Target, a SpoVT-AbrB domain-containing protein from the DPANN group (possibly a single domain of it): MSYESLESLECLLAISDDKGRVVIPSNIRKPLDIVSGSFVELTYLKVENRNEQAQLLPLKESNHLDTQGRFQTSSNTRKYLGLKKGAYFVAVVKKYV

Starting antibody Fv: VH: QVQLQESGPGLVAPSQSLSITCTVSGFSLTSYHVNWVRQPPGKGLEWLGMITNSGKLTYNSALKSRLSISKDNSKSQVFLKMNSLHTDDTARYYCARSKNFYLLYWGQGTTLTVSS VL: DIVLTQSPASLSASVGETVTITCRASGNINLPLAWYQQKQGKSPQLLVYSASRLADGVPSRFSGSGSGTQYSLKINSLQPEDFGSYYCQHYGGDPSTFGGGTKLEIK

Predicted starting complex, target first:
């Protein structure tokens, strides 16, 4: 099986709440066949509105989307990248197979 | 080297059907998606549809009732079929390769004229 | 479906000028936006993907920017080979859509 069969999209995402959840927009989910409960990988590329020179990227994190299509980021990842509610970041979204 | 080449009938009468073949080389159809795009004379680009490496299909919403995309992986060929042709379907038809959905490699296109 | 409105529809400029072409989306795109150049009689060629990433071999005088619903392609120090048509594409959606195009003419 070739890893080249896995599609991805680079997109701008935001931490949407105090628990560090990220909404994956429908225009990203549909072409990637992502639904509630899908296992998704984020590759973090850069943090918007932050000093990007101080951060070591890329970083990868995988999780199942919740029933509302949200990705739960880990507390350790948010601390490392300096992400809080309302922070924007660029990531590659991939459906994990 | 990656290449895509379209071939089709050139001239077709209204109400008949179109069949265009995209022959690819330098890559496997099991690893990449192929898109169809058309351009009427003097007008812009219109995305028609895509067949993924795994064979999943997506189509332009306005044209989907008339479009059919298929492929033969072993022959490195992708097929576009369109039924019930109108003169408005006169255009240059392109196939283009994608993996992450943007279109990096394009064929040179083939012209279809729909005329009595 | 996302509708892309390009402006201007046509544009005349002199060699050496800087031009900006815009692409407005009917809904948030979240970066999967590409720009293509099409010279007369030729196939389109990718210039920009992910709103701001230059494709290989594209001169640095081209730059893309934007987020949400507003995106731009900027051409610094316009060259004679830059005339032609320019198209934006939303490639993250289902279906994918193109803008209506911008024709760039050299004075």
């Amino acid at each position: 099986m070739s890893y080249e069969s896995l599609e991805s999209l680079e997109c701008l995402l935001a931490i949407s709440d105090d628990k560090g959840r990220v909404v994956i927009p429908s225009n990203i989910r549909k072409p990637l066949d992502i639904v509630s409960g899908s296992f998704v990988e984020l590759t973090y590329l850069k943090v918007e509105n932050r000093n990007e020179q101080a951060q070591l990227l890329p970083l990868k994190e995988s999780n199942h989307l919740d029933t509302q299509g949200r990705f739960q980021t880990s507390s350790n990842t948010r601390k490392y990248l300096g992400l809080k509610k309302g922070a924007y970041f660029v990531a590659v979204v991939k459906k994990y197979v | 080297q990656v290449q895509l080449q379209e071939s089709g009938p050139g001239l077709v009468a209204p109400s008949q059907s179109l069949s265009i073949t995209c022959t690819v080389s330098g890559f496997s159809l099991t690893s990449y998606h192929v898109n169809w795009v058309r351009q009427p004379p003097g007008k812009g680009l219109e995305w028609l549809g895509m067949i993924t490496n795994s064979g999943k299909l997506t189509y332009n919403s306005a044209l989907k009732s008339r479009l059919s995309i298929s492929k033969d992986n072993s022959k490195s060929q992708v097929f576009l079929k369109m039924n019930s042709l109108h003169t408005d379907d006169t255009a240059r038809y392109y196939c283009a390769r994608s993996k992450n959905f943007y279109l990096l490699y394009w064929g040179q296109g083939t012209t279809l004229t729909v005329s009595s | 479906d996302i509708v892309l409105t390009q402006s201007p529809a046509s544009l005349s400029a002199s060699v050496g000028e800087t031009v900006t072409i815009t692409c407005r989306a009917s809904g948030n795109i979240n970066l999967p936006l590409a720009w293509y150049q099409q010279k007369q009689g030729k196939s389109p060629q990718l210039l920009v993907y992910s709103a701001s990433r230059l494709a290989d071999g594209v001169p640095s005088r081209f730059s893309g920017s934007g987020s949400g619903t507003q995106y731009s392609l900027k051409i610094n120090s316009l060259q004679p080979e830059d005339f032609g048509s320019y198209y934006c594409q939303h490639y993250g959606g289902d279906p994918s859509t193109f803008g209506g195009g911008t024709k760039l003419e050299i004075k």

The site spans the target's strand residues L9 to L12, L45 and V90, helical residues N27, I28 and K30 to L32, and loop residues L6 to S8, P25, D33 and V97. Numbering is sequential along each chain, and antibody residues are marked VH or VL. All structures and outcomes here are model predictions, and none has been checked by experiment.

At the start, VH F101 sits against target E7, L9, P31 and L32, while VL L31 covers target C11, L12 and V90. Salt bridges join VH K56 to target D33 and VL R53 to target E10. The starting design is the current lead until a step improves on it.

Step 1, VL G92E, gives a large predicted loss. This CDR-L3 glycine lies in light contact with target L9, N27, I28 and P31, and with glutamate the model cannot place the antibody reliably. A charged side chain probably finds too little room in this largely nonpolar spot.

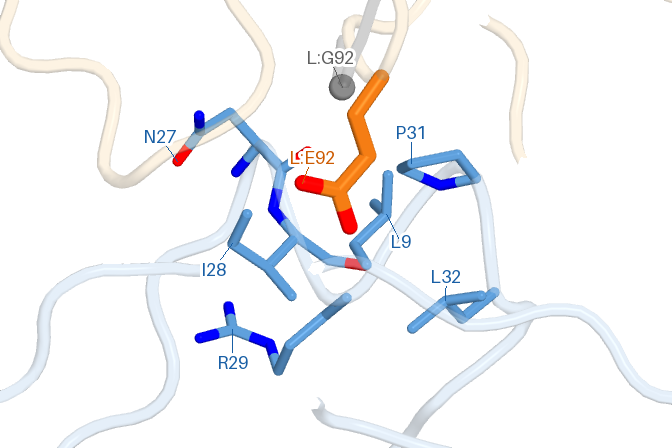
VL G92E, overlaid on the earlier pose near target L9, N27, I28 and P31, with the old side chain gray, the new one orange and target residues blue. These views use one predicted model apiece and draw its polar contacts as dashes; the description keeps to bonds found in a majority of the models.

Step 2 is VH F101N + VL I29L, and the modelled interface deteriorates sharply, leaving no dependable pose. Asparagine removes the CDR-H3 ring that covers target L9, P31 and L32, a plausible cause. The CDR-L1 change could also disturb the backbone hydrogen bond from VL I29 to target N27.

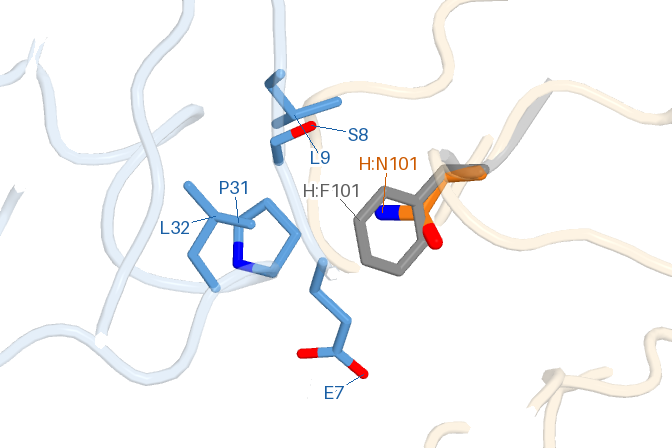
VH F101N beside target E7, L9, P31 and L32.

In step 3, VH F101K + VL P32Y brings a large predicted loss, and the binding geometry becomes uncertain. Lysine puts a charge on the phenylalanine's mostly hydrophobic patch, while tyrosine adds bulk where the CDR-L1 proline nestles against target L9 and I28. Either could be responsible.

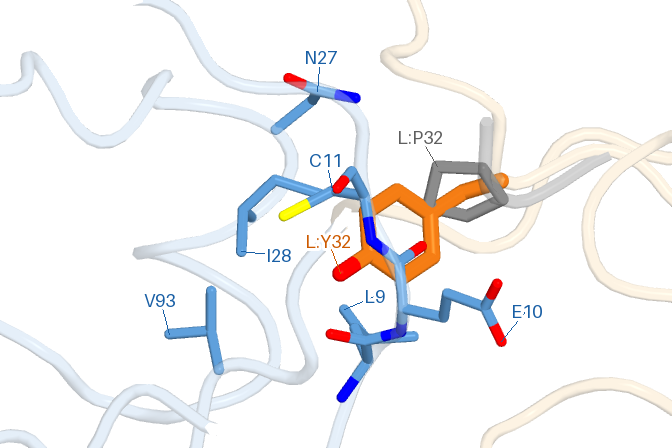
VL P32Y, overlaid on the earlier pose near target L9, C11, N27 and I28.

Step 4, VH S54K, yields a predicted gain and becomes the current lead. Neither serine nor lysine keeps a steady target contact from this CDR-H2 position. Elsewhere, VH K99 gains a hydrogen bond to the target S5 backbone, and VL G93 forms a backbone-to-backbone bond with target N27. The effect appears indirect, and the contacts do not show how it arises.

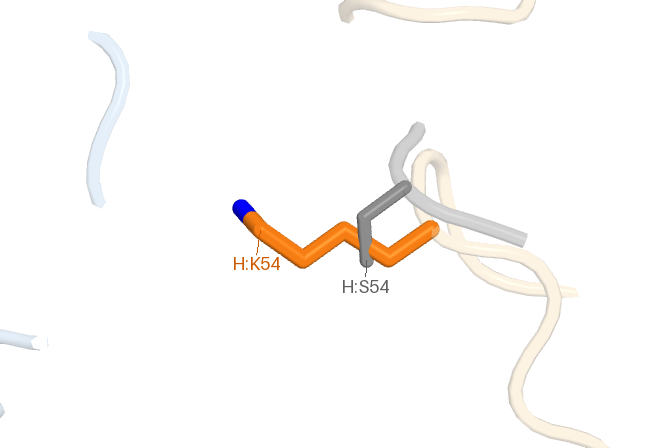
VH S54K, with no target residue near enough to draw.

With VH F101Y + VL P32L in step 5, the modelled interface deteriorates greatly. No reliable pose remains to inspect. Both original residues touch target L9 and both replacements are larger, so crowding there is one possible explanation.

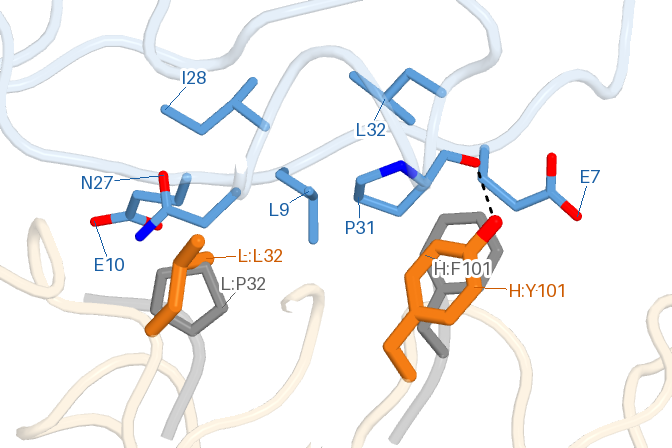
VH F101Y + VL P32L with target E7, L9, I28, P31 and L32.

Step 6, VH K99R + VH F101Y, produces a large predicted loss. Arginine trades the lysine's bond to the target S5 backbone for packing against L6 and E7. Tyrosine hydrogen-bonds to target E7 and the P31 backbone but gives up L32, and the VL G93 bond to target N27 disappears. The new polar contacts apparently fail to compensate, though the two changes cannot be separated.

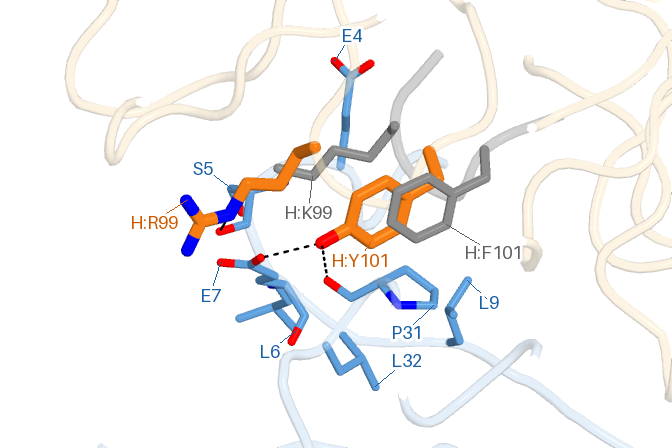
VH K99R + VH F101Y with target S5, L6, E7, L9, P31 and L32.

For step 7, VL N30L + VL P32W, the predicted loss is large. VL N30 pairs backbones with target L12, touches P25 and hydrogen-bonds to N27, whereas the variant has no trustworthy pose. Leucine cannot make side-chain hydrogen bonds, and tryptophan may be too big for the proline's place by target L9 and I28.

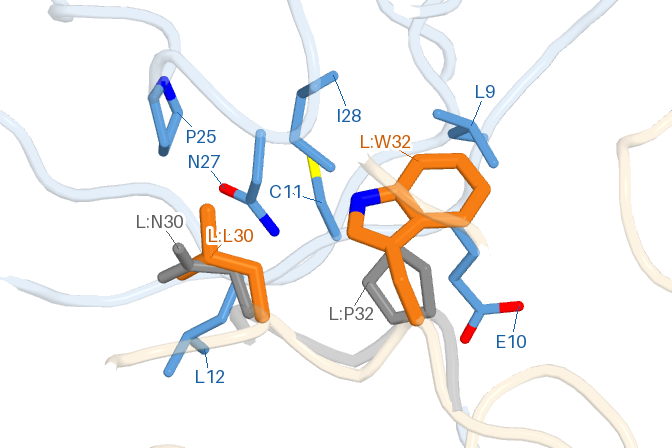
VL N30L + VL P32W, overlaid on the earlier pose near target L9, L12, P25, N27 and I28.

Step 8 tries VH H33F + VL D94Y, and the modelled interface deteriorates badly. In CDR-H1, phenylalanine still touches target E7 but lacks the histidine's hydrogen bond to it. In CDR-L3, tyrosine leaves the aspartate's neighbour, target K30. Both rings contact target P31, and the pose shifts, losing bonds to target S5 and N27. The added nonpolar surface seems to displace the antibody.

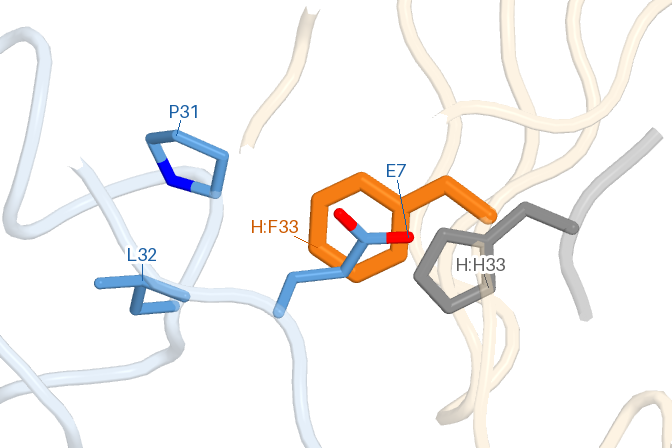
VH H33F beside target E7, P31 and L32.

Step 9, VH N100Q + VL L31I, leaves the modelled interface about as good as before, so the current lead stays. Glutamine keeps the asparagine's bond to the target S8 backbone and adds bonds to the S8 side chain and L6 backbone. Isoleucine retains target C11 and L12 but exchanges V90 for E10. VL S50 gains a bond to target E10 while VL G93 loses its bond to N27, so the effects may cancel.

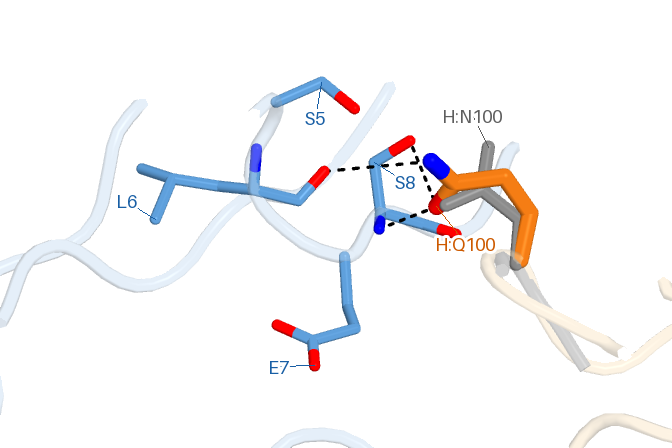
VH N100Q beside target S5, L6, E7 and S8.

A large predicted loss follows VH F101W + VL L31R in step 10. The model no longer settles on a pose. Tryptophan may overfill the space by target L9, P31 and L32, and arginine brings charge to the nonpolar patch of target C11, L12 and V90.

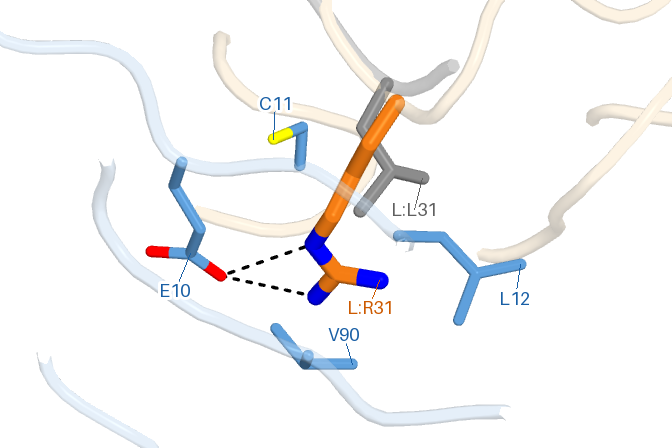
VL L31R beside target E10, C11, L12 and V90.

In step 11, VH N53H + VL S52F, the modelled interface improves, and both changes enter the current lead. The CDR-H2 asparagine only grazes target E7, but histidine hydrogen-bonds to it, while VH H33 loses its own hold on E7. In CDR-L2, phenylalanine gives up the serine's backbone bond to target Q53 and just brushes E10, which gains a bond from VL S50. Better pairing with the two glutamates may explain the result, but neither change is tested alone.

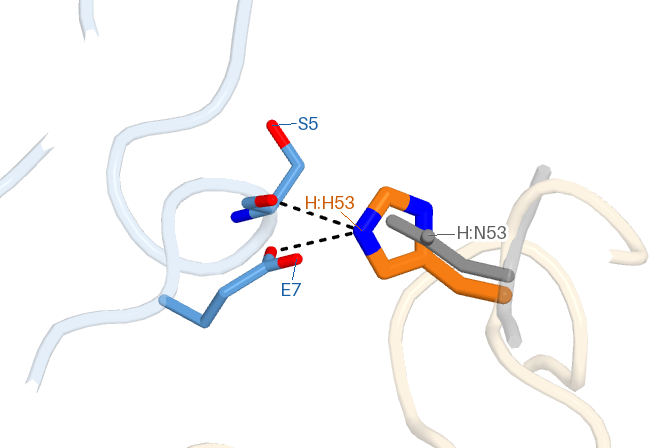
VH N53H beside target S5 and E7.

Step 12, VH L104A + VL P32V, gives a predicted gain and is carried forward. VH position 104 has no steady target contact before or after. Valine replaces the proline's packing against target L9 and I28 with light touches on L9, E10, C11, N27 and I28, and VL N30 adds a bond to the target L12 backbone. CDR-L1 may settle better without proline's rigid ring, although the alanine could contribute indirectly.

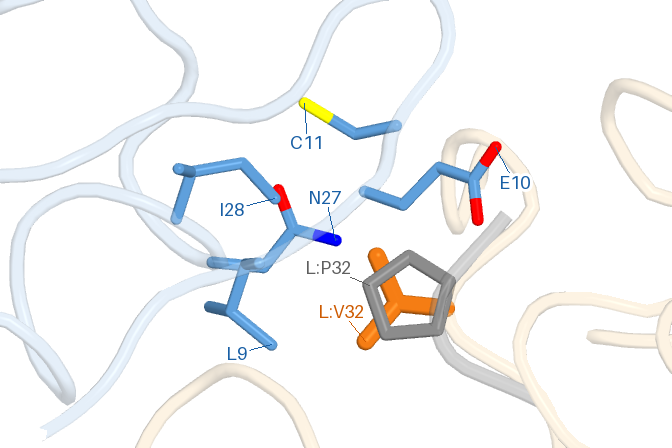
VL P32V among target L9, E10, C11, N27 and I28.

Step 13 is VL S50L, a large predicted loss. Leucine still rests against target E10 but cannot supply the serine's hydrogen bond. Some packing appears elsewhere, while VH N100, VH F101 and VL L31 lose packing with target S8, E7 and C11 respectively. This suggests that a small polar residue suits the space beside the carboxylate.

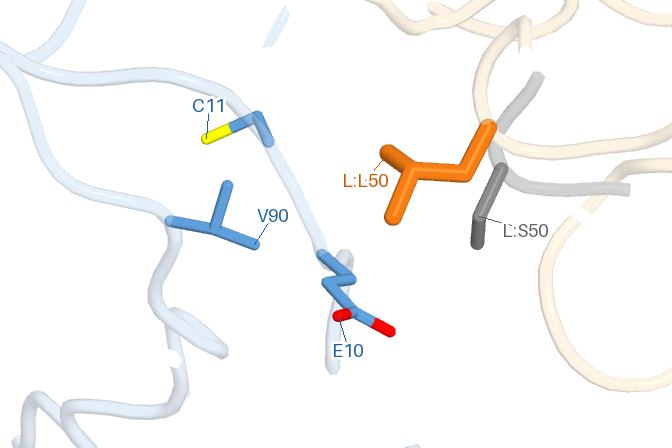
VL S50L beside target E10, C11 and V90.

At step 14, VL V32Y, the modelled interface deteriorates severely. Valine fits between the target's L9 to C11 strand and its helical N27 and I28, but tyrosine leaves no credible pose. This single change supports a size limit here, consistent with the earlier pairs containing tyrosine, leucine or tryptophan at this position.

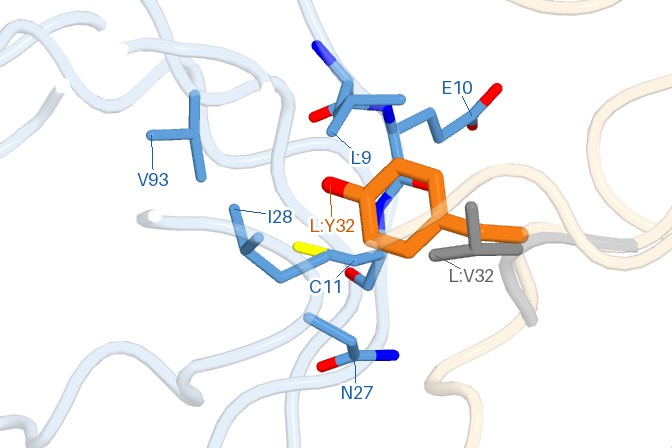
VL V32Y, overlaid on the earlier pose near target L9, E10, C11, N27 and I28.

Step 15, VH S31D + VH N100F, results in a large predicted loss. The CDR-H1 aspartate just reaches target L6, where serine had no steady contact. Phenylalanine loses the asparagine's bond to the target S8 backbone and only skims S5, S8 and L9, and VL H90 loses its bond to target N27. Since glutamine preserved the S8 bond in step 9, a polar side chain may matter here, though the aspartate could share the blame.

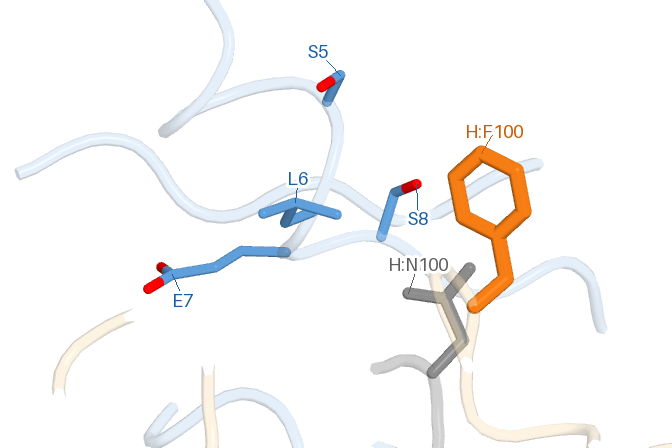
VH N100F beside target S5, L6, E7 and S8.

With VH F101H + VL V32I in step 16, the modelled interface deteriorates. Histidine bonds to target E7 and the P31 backbone but loses the phenylalanine's packing against L9 and L32. Isoleucine presses more closely than valine on target C11, N27 and I28. VH H33 and VL N30 gain hydrogen bonds, while VH H53, VH K56 and VL I29 lose bonds. Reduced hydrophobic cover is a plausible cause, but not an isolated one.

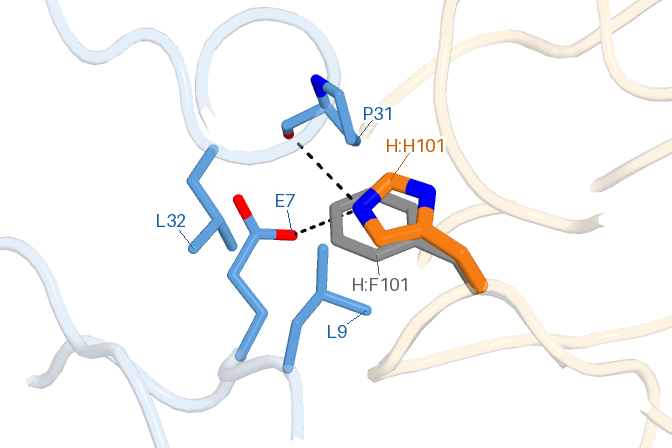
VH F101H beside target E7, L9, P31 and L32.

The best design is the lead from step 12, carrying VH N53H + VH S54K + VH L104A + VL P32V + VL S52F. It shows a large predicted gain over the start, and its interface is confidently modelled.

Final Fv: VH: QVQLQESGPGLVAPSQSLSITCTVSGFSLTSYHVNWVRQPPGKGLEWLGMITHKGKLTYNSALKSRLSISKDNSKSQVFLKMNSLHTDDTARYYCARSKNFYLAYWGQGTTLTVSS VL: DIVLTQSPASLSASVGETVTITCRASGNINLVLAWYQQKQGKSPQLLVYSAFRLADGVPSRFSGSGSGTQYSLKINSLQPEDFGSYYCQHYGGDPSTFGGGTKLEIK

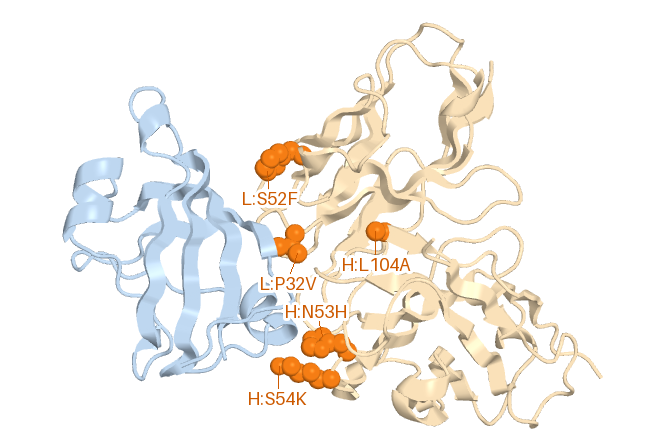
The final complex, with the target pale blue, the antibody pale orange and side chains that differ from the start as orange spheres.

The predictions favor hydrophobic cover on two target patches: VH F101 on L9, P31 and L32, helped by VL Y91 on L9, and VL L31 on C11, L12 and V90. Every variant replacing VH F101 fares worse, although each carries a second change. VL I31 appears tolerable, at least alongside VH Q100.

Around these patches, the models favor polar partners: VH H53 for target E7, VL S50 and R53 for target E10, VH K56 for target D33, and an amide at VH 100 for the target S8 backbone. Target N27 is held by VL H90 and the backbones of VL I29 and G93, while VL N30 pairs with the target L12 backbone.

The tight positions appear to need compact residues, glycine at VL 92 and valine at VL 32. The clearest things to avoid, each a large predicted loss on its own, are glutamate at VL 92, tyrosine at VL 32 and leucine in place of the hydrogen-bonding serine at VL 50.